Shaping a Minibinder for a UrcA Family Protein

A cysteine on one strand of the target offers its backbone to a strand of the binder, beside a helix bearing both acidic and basic side chains. The target is a UrcA family protein from Pseudomonadota, and the binder is a 91-residue minibinder. All structures and changes in binding here are computed, not measured.

Target sequence: MILSLILAFAVQEAPQDELNIEVVGRRLAAISATVSQGAGGKLGCALSETSGYAKLDEQLCRTATACVRKGARDSAGVKACIDKRKPALLADFKRSWRTGQ

Starting binder: DEEEERLEREYKRKKEELLEELYGDPDRYVVEVFVEPDDDDGLIYFIGVKLSEDFRIAAEDLIEAVERIGLEVEEVNNFPNGWIFFPARRV

Here is the predicted structure of the unmutated complex.
Amino acid sequence: MILSLILAFAVQEAPQDELNIEVVGRRLAAISATVSQGAGGKLGCALSETSGYAKLDEQLCRTATACVRKGARDSAGVKACIDKRKPALLADFKRSWRTGQ
Amino acid sequence: DEEEERLEREYKRKKEELLEELYGDPDRYVVEVFVEPDDDDGLIYFIGVKLSEDFRIAAEDLIEAVERIGLEVEEVNNFPNGWIFFPARRV
Repeated sequence: MILSLILAFAVQEAPQDELNIEVVGRRLAAISATVSQGAGGKLGCALSETSGYAKLDEQLCRTATACVRKGARDSAGVKACIDKRKPALLADFKRSWRTGQ
Repeated sequence: DEEEERLEREYKRKKEELLEELYGDPDRYVVEVFVEPDDDDGLIYFIGVKLSEDFRIAAEDLIEAVERIGLEVEEVNNFPNGWIFFPARRV
């Protein structure tokens, strides 16, 4: 009987801390995205760190590559374009979170 | 309901197909597939592969595997936690 409680306790501790919307917002604000042409001639995005959520990380990268496709020509221009869109990315994440994702 | 069932079938089918194409020790990588509707009744697939620290596959080989299951890779996105994502569409 006691072993069952120990296993359940060990599973529940980590995910709730990672779901804090304020933490995600701070991570998103700090994340840098680098866009380059990589394997197979495809555009690629690399992030300086993860937000903790694969879909949000992927949306950030698609935003970054879209900025390059729309004509951002250097790293400062790409950064400015991405930074302009980060609030909308966070807002979309918050809506998904409230509706159960 | 019909759309949710379609997405679930596509997610499961493509994940299974990709796992077969990546033949190897399953302890050395994890595969994840997200599928979303696109603007014109199509689907966009976010194909993710996470490699263990001691295992390397060239990105070109991963792209070829995704393309062998009938998808065209649009991007190669590298994340610091070891995930590589390949947004892709049906050919």

Each candidate edits the current lead, the best binder so far, and is compared with it. Edited positions always belong to the binder.

Q: Binder E75, in a loop, forms salt bridges with target R62 and R69, hydrogen-bonds to T65 and lies near the like-charged E58. Binder F79, on strand 4, rests against target L47, D57 and C61. Does E75Q with F79W do anything to binding?

A: Yes, it weakens predicted binding, and no reliable complex emerges. Losing the charge, enlarging the ring, or both could be responsible.

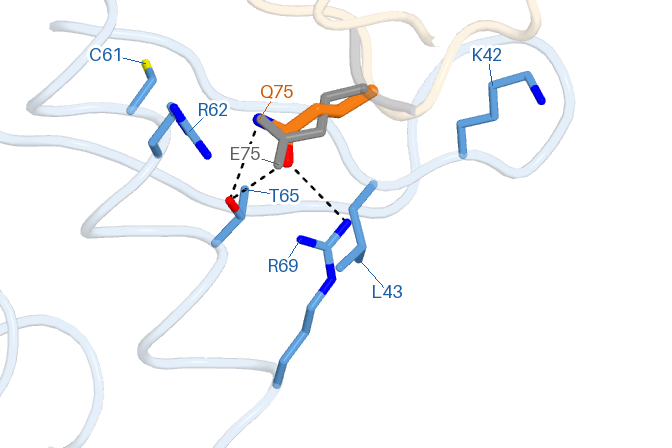
E75Q near target R62, T65 and R69, with the old side chain gray, the new one orange and target residues blue. Dashes in these pictures mark polar contacts in a single prediction; the text follows the consensus of the predictions, so the two can differ.

Q: Binder F34, on strand 1, grazes target A54, while binder E75 reaches the two target arginines. Does F34D with E75D make the binder stick better?

A: No, predicted binding is worse, and the binder's placement is uncertain. Aspartate keeps the charge at 75 but may be too short, though its effect cannot be separated from that of F34D.

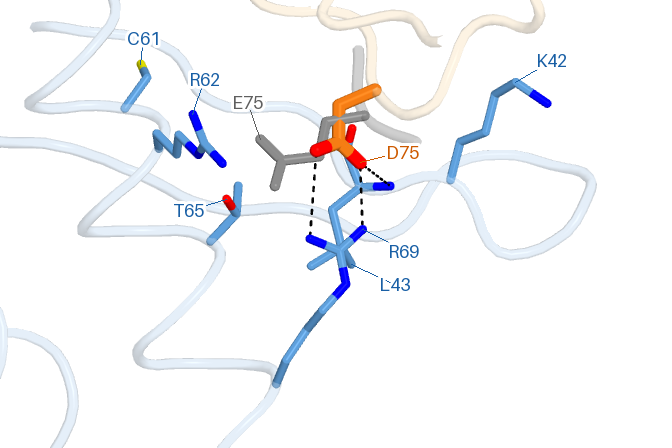
E75D beside target R62, T65 and R69.

Q: Binder F79 covers target L47, D57 and C61, and binder F85, on strand 5, brushes target A54 and E58. How should F79N with F85K rank against the current lead?

A: Below it in predicted binding, with no dependable model of the contacts. Trading both rings for polar side chains probably gives up useful packing.

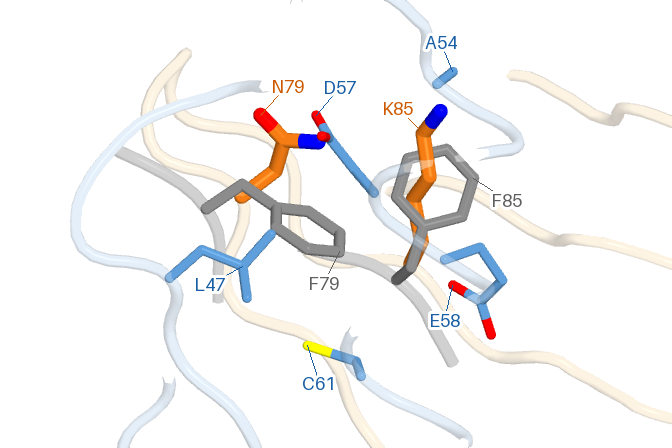
F79N and F85K near target L47, A54, D57, E58 and C61.

Q: Binder F46, on strand 2, leans on target E58 and R62. Binder N77, on strand 4, hydrogen-bonds to target E58 and the C45 backbone, and touches C61. Is the binder worse after F46Y and N77F?

A: No, it is predicted to bind better and becomes the current lead. Binder F77 lies against target C45, E58, C61 and R62, while binder Y46 keeps only target E58, which binder F34 and F79 now also meet. Binder E75 no longer sits close to that acid. A ring at 77 plausibly suits the cysteines and the carbon stems of the charged residues, although F46Y may share the credit.

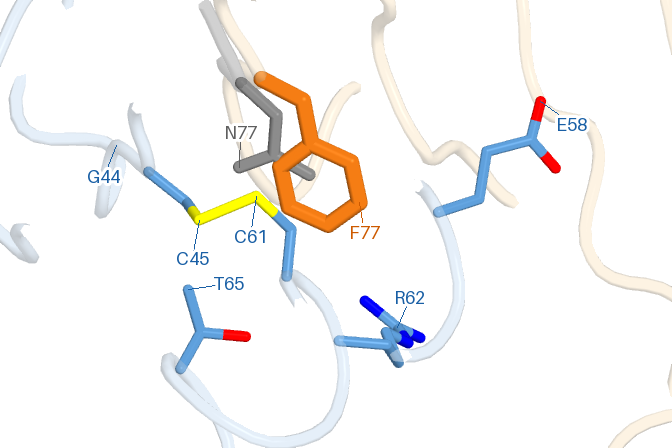
N77F among target C45, E58, C61 and R62.

Q: Binder E32, on strand 1, has no lasting target contact, whereas binder E75 engages target R62, T65 and R69. What happens to binding with E32M and E75I?

A: It is predicted to fall sharply, and the binder finds no convincing position. The likelier cause is isoleucine at 75, whose side chain can form neither salt bridges nor hydrogen bonds.

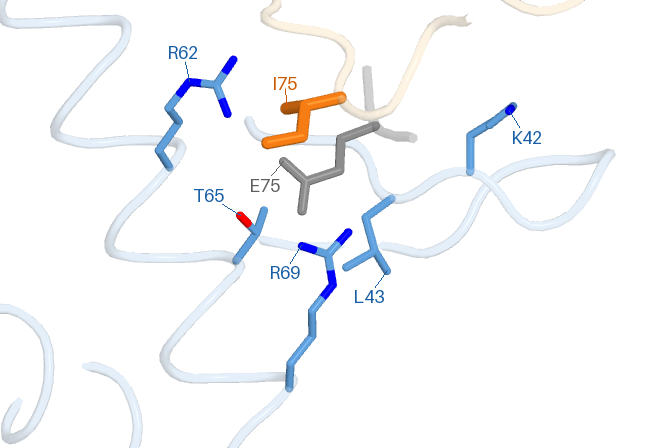
E75I facing target R62, T65 and R69.

Q: Binder F77 sits against target C45, E58, C61 and R62, and binder P87, on strand 5, just reaches target R62. Does F77Y with P87W affect binding at all?

A: Yes, it weakens computed binding. Binder Y77 keeps the same partners, W87 makes no consistent contact, and binder E60 leaves target A39. The bulky tryptophan may disturb the binder's sheet, but the contacts do not settle the cause.

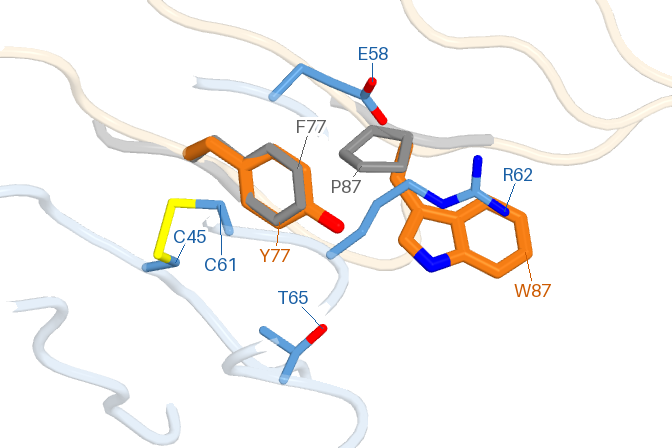
F77Y and P87W with target C45, E58, C61 and R62.

Q: Binder N78, on strand 4, pairs its backbone with target C45, and loop residue N81 of the binder has no regular partner. Does N78I with N81R improve the grip?

A: No, predicted binding gets worse. Binder I78 adds a backbone bond to target L47 and touches A46, and binder R81 forms a salt bridge with target E49. However, binder F34 loses target E58 and binder P80 loses target L47. The new contacts may cost more in existing packing than they return.

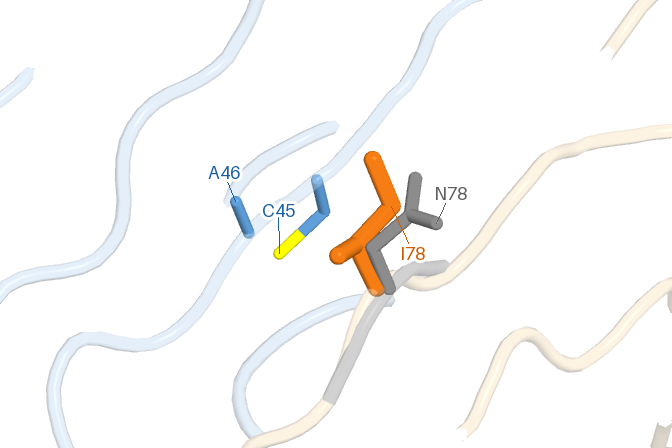
N78I alongside target C45 and A46.

Q: Binder V30, on strand 1, makes no sustained target contact, and binder F77 covers target C45, E58, C61 and R62. Where does V30E with F77Y rank against the current lead?

A: Above it in predicted binding, so both edits are carried forward. Binder Y77 touches the same residues and E30 has no stable partner, leaving the gain unexplained by their contacts. Since F77Y also appears in a losing candidate, the accompanying edit seems to matter.

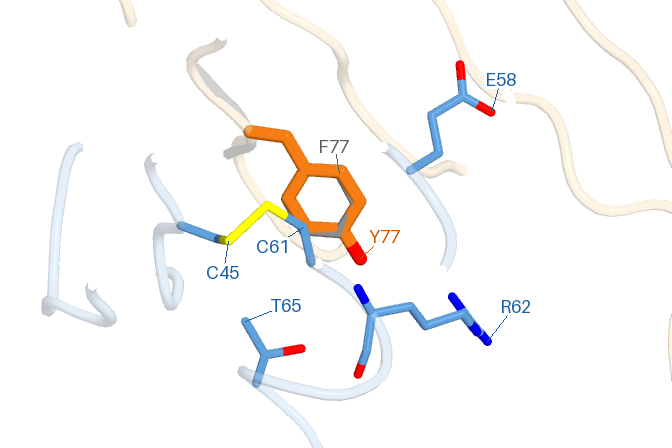
F77Y against target C45, E58, C61 and R62.

Q: Binder E75 now bonds with target T65 and R69, and binder F79 meets target L47, D57 and E58. Is the binder worse after E75V and F79A?

A: Yes, it is predicted to bind far worse, with no trustworthy arrangement of the chains. The edits probably remove a polar anchor and a broad packing surface together.

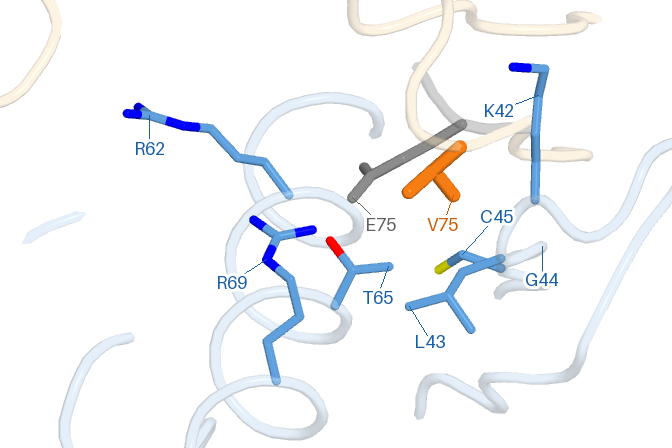
E75V near target R62, T65 and R69.

Q: Binder E36, on strand 1, forms a salt bridge with target K55, while binder E67, on helix 2, has no persistent contact. What happens to binding with E36D and E67M?

A: It is expected to drop steeply. Binder D36 keeps the bridge but sits near target E58, and binder F79 gains target C61. Repulsion between the acids may contribute, though an indirect effect of E67M remains possible.

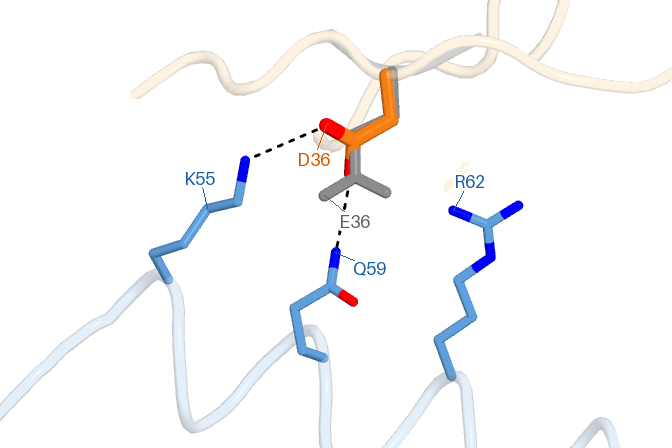
E36D near target K55, Q59 and R62, with the old binder laid onto the new pose.

Q: Binder V73, on strand 3, hydrogen-bonds through its backbone to target K42. Binder V76, on strand 4, pairs with the backbone of target L43 and C45. Do V73Q and V76Q change binding?

A: Yes, they greatly weaken predicted binding, and the docking becomes uncertain. Glutamine has the same backbone groups, but branched valine favors a strand shape and may hold those groups in line.

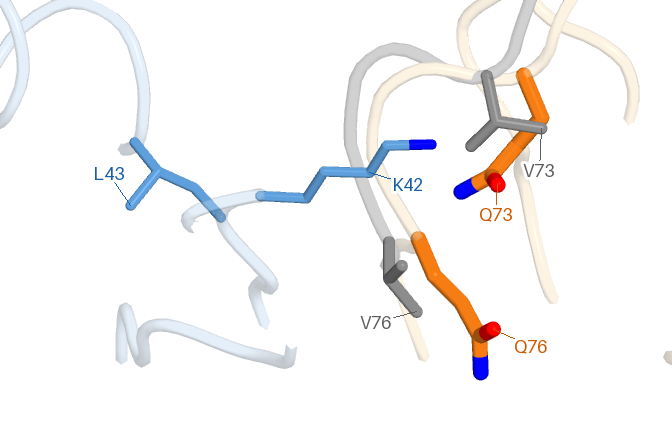
V76Q and V73Q beside target K42 and L43.

Q: Binder F79 contacts target L47, D57 and E58, and binder P80, in the following loop, contacts target L47 and E49. Does F79K with P80G help the binder stick?

A: No, modelled binding is much worse, and the new contacts cannot be read with confidence. Lysine lacks the flat ring and glycine frees the backbone, which could loosen this end of the strand.

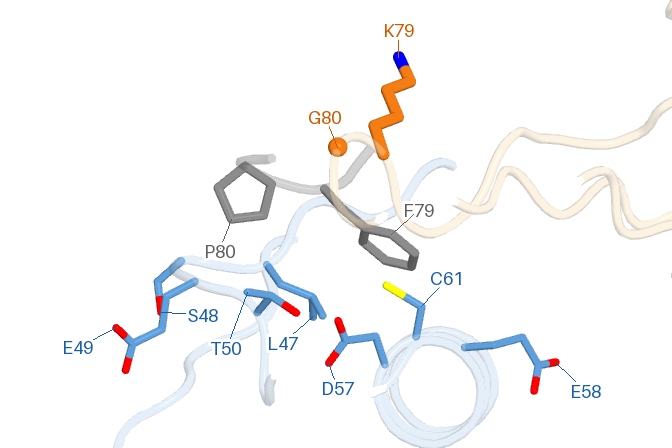
F79K and P80G near target L47, E49, D57 and E58.

Q: Binder V76 pairs with target L43 and C45, next to binder Y77 on target C45, E58, C61 and R62. How should V76Y with Y77F be ranked?

A: Far below the current lead in the prediction, without a well-defined complex. Phenylalanine at 77 is tolerated in an earlier lead, so suspicion falls mainly on tyrosine at 76, which may crowd the paired strands.

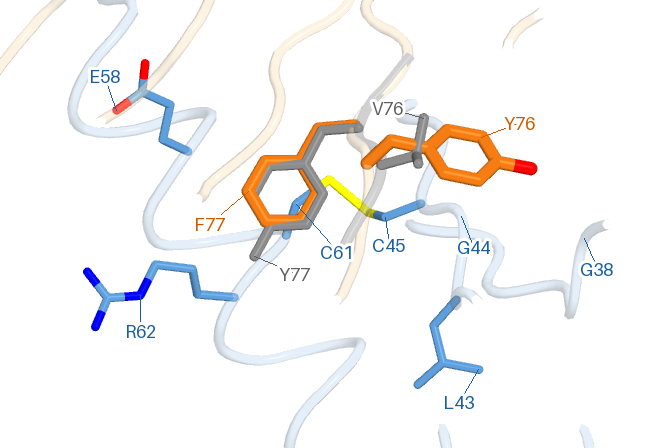
Y77F and V76Y with target L43, C45, E58, C61 and R62.

Q: Binder V73 bonds to target K42, and binder P80 rests on target L47 and E49. Is the binder worse after V73E and P80T?

A: Yes, predicted binding is far weaker, and no secure placement is found. The edits flank strand 4 and may unsettle it from either end.

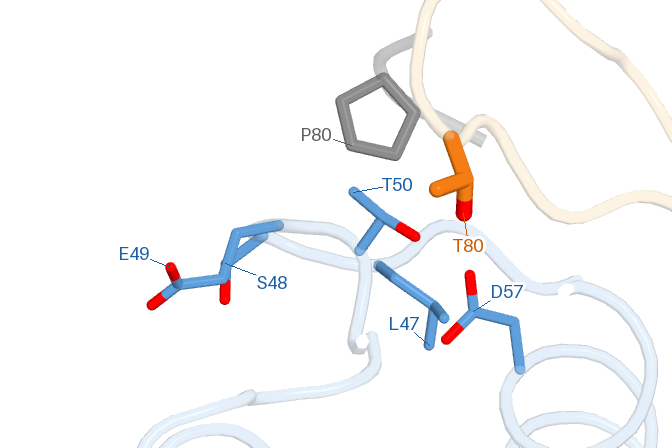
P80T near target L47, S48 and E49, with the variant laid onto the earlier design's pose.

Q: Binder E75 holds target T65 and R69, while binder P80 meets target L47 and E49. What becomes of binding with E75I and P80V?

A: It is predicted to go down a long way, leaving the interface unresolved. This echoes the earlier E75I candidate, although losing proline's rigidity may also count.

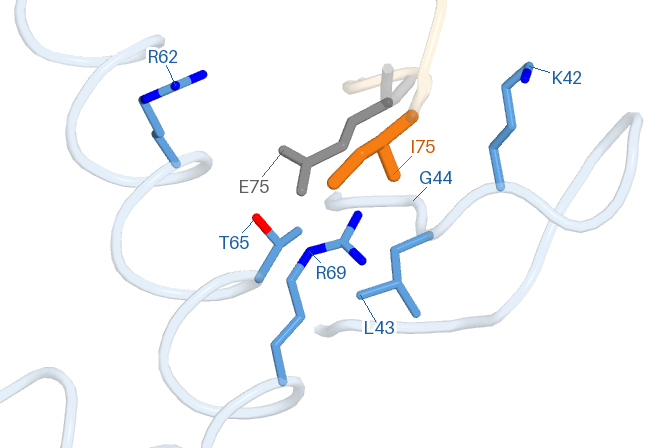
E75I near target R62, T65 and R69, with the variant overlaid on the earlier design's pose.

Q: Binder F85 lies against target E58, and binder E75 reaches target T65 and R69. Does E75D with F85E make any difference?

A: Yes, it weakens computed binding severely, and the geometry is unreliable. An acid at 85 would probably repel target E58, while the shorter acid at 75 may fall short of its partners.

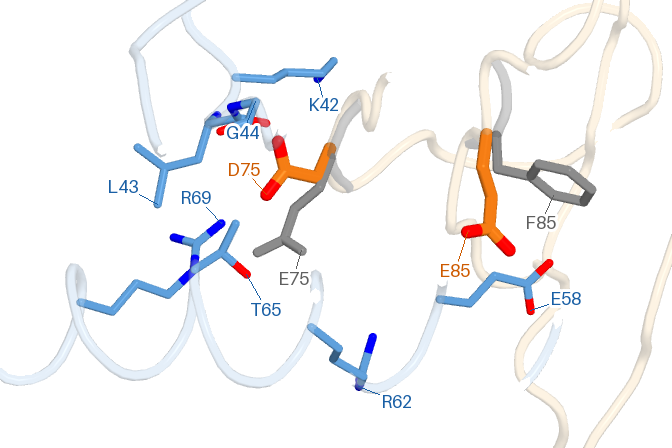
E75D and F85E near target E58, T65 and R69, with the variant placed on the earlier design's pose.

Q: Binder F34 now packs against target A54, K55 and E58, and binder A59, on helix 2, has no regular target partner. Does F34D with A59T make the binder hold on better?

A: Yes, predicted binding improves greatly, and this candidate becomes the current lead. Binder D34 touches target K55 and E58, despite sharing the latter's charge, and binder T59 gains no lasting contact. The nearby lysine may favor an acid, or threonine may act within the binder, but the contacts do not explain so large a gain. The earlier loss with F34D and E75D now points more toward E75D, though the background differs.

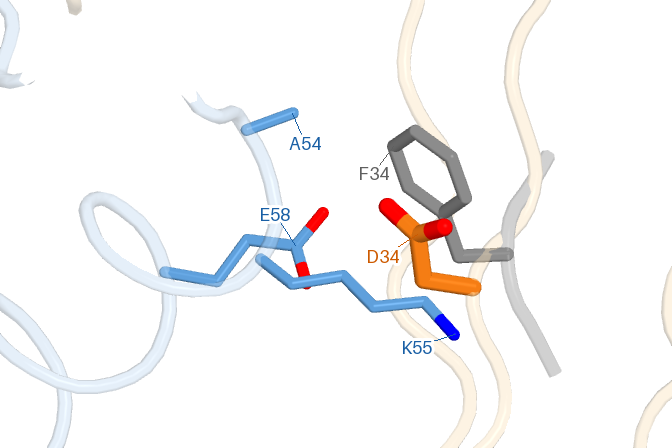
F34D beside target A54, K55 and E58.

Q: Binder Y46 touches target E58 and hydrogen-bonds to Q59. Binder R89, on strand 5, sits near the like-charged target R62. Where does Y46V with R89A rank?

A: Far below the current lead in predicted binding. Binder A89 ends the like-charge pairing, and binder E36 gains a salt bridge to target R62. Yet binder V46 keeps only target E58, binder D34 loses its packing against target K55 and E58, and binder I63 leaves target K42. Losing tyrosine's reach and hydroxyl plausibly outweighs the electrostatic relief.

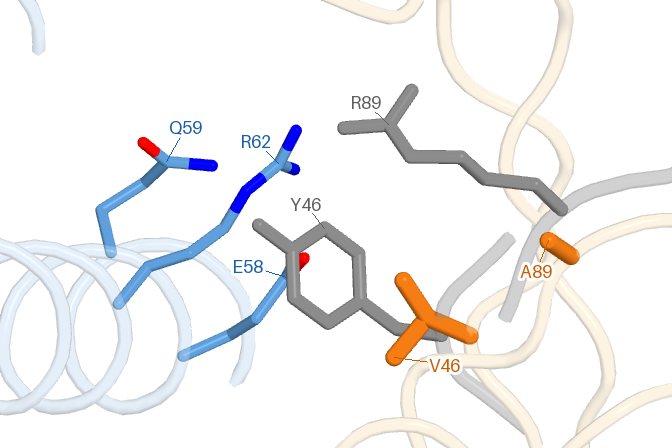
Y46V and R89A with target E58, Q59 and R62.

Q: Binder D38, in a loop, forms a salt bridge with target R62. Binder Y77 covers target C45, E58, C61 and R62 and now hydrogen-bonds to that arginine's backbone. Is the binder worse after D38W and Y77W?

A: Yes, it is predicted to bind far worse. Binder W38 lies against target R62 and binder W77 keeps the old packing partners, but both polar links vanish. Binder D34 also loses target K55, and binder Y46 its bond to target Q59. Extra bulk seems a poor substitute for these specific interactions.

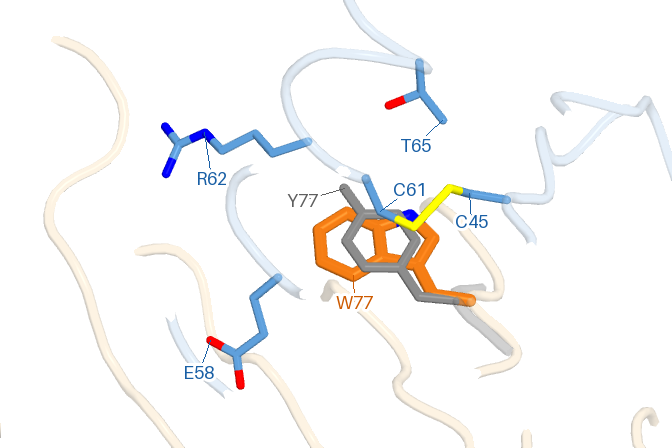
Y77W among target C45, E58, C61 and R62.

The best design overall carries V30E, F34D, F46Y, A59T and N77Y. It is predicted to bind far better than the starting design, and its interface is modelled with confidence.

Final binder: DEEEERLEREYKRKKEELLEELYGDPDRYEVEVDVEPDDDDGLIYYIGVKLSEDFRIATEDLIEAVERIGLEVEEVYNFPNGWIFFPARRV

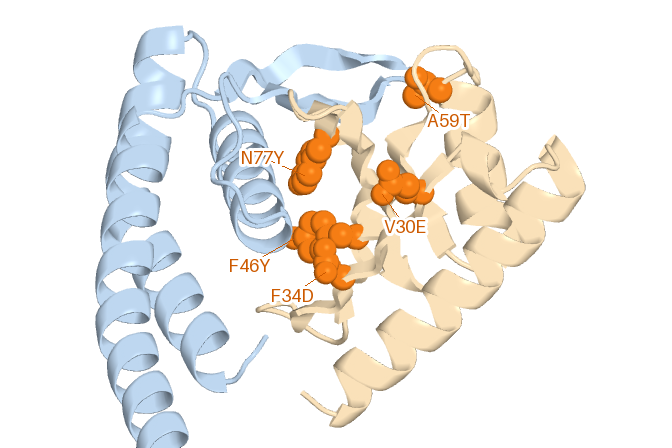
The final complex, with the target pale blue, the binder pale orange and side chains that differ from the start as orange spheres.

The predictions favor a binder whose strand 4 pairs with target L43 and C45 through the backbones of binder V76 and N78. They favor keeping valine at binder positions 73 and 76, phenylalanine at 79 over target L47, D57, E58 and C61, and proline at 80 against target L47 and E49. Binder position 77 suits an aromatic ring of moderate size, with tyrosine also able to bond to the backbone of target R62.

Along the target helix, the favored binder keeps a full-length glutamate at 75 for target T65 and R69, aspartate at 38 for target R62, tyrosine at 46 for target E58 and Q59, and phenylalanine at 85 for target A54 and E58. F34D with A59T and V30E with F77Y are favored as pairs. The predictions discourage shortening or neutralizing binder E75, replacing the rings at 79 and 85 with small or polar groups, and trading polar links for bulk. Because every candidate changes two positions, each single-residue preference remains an inference.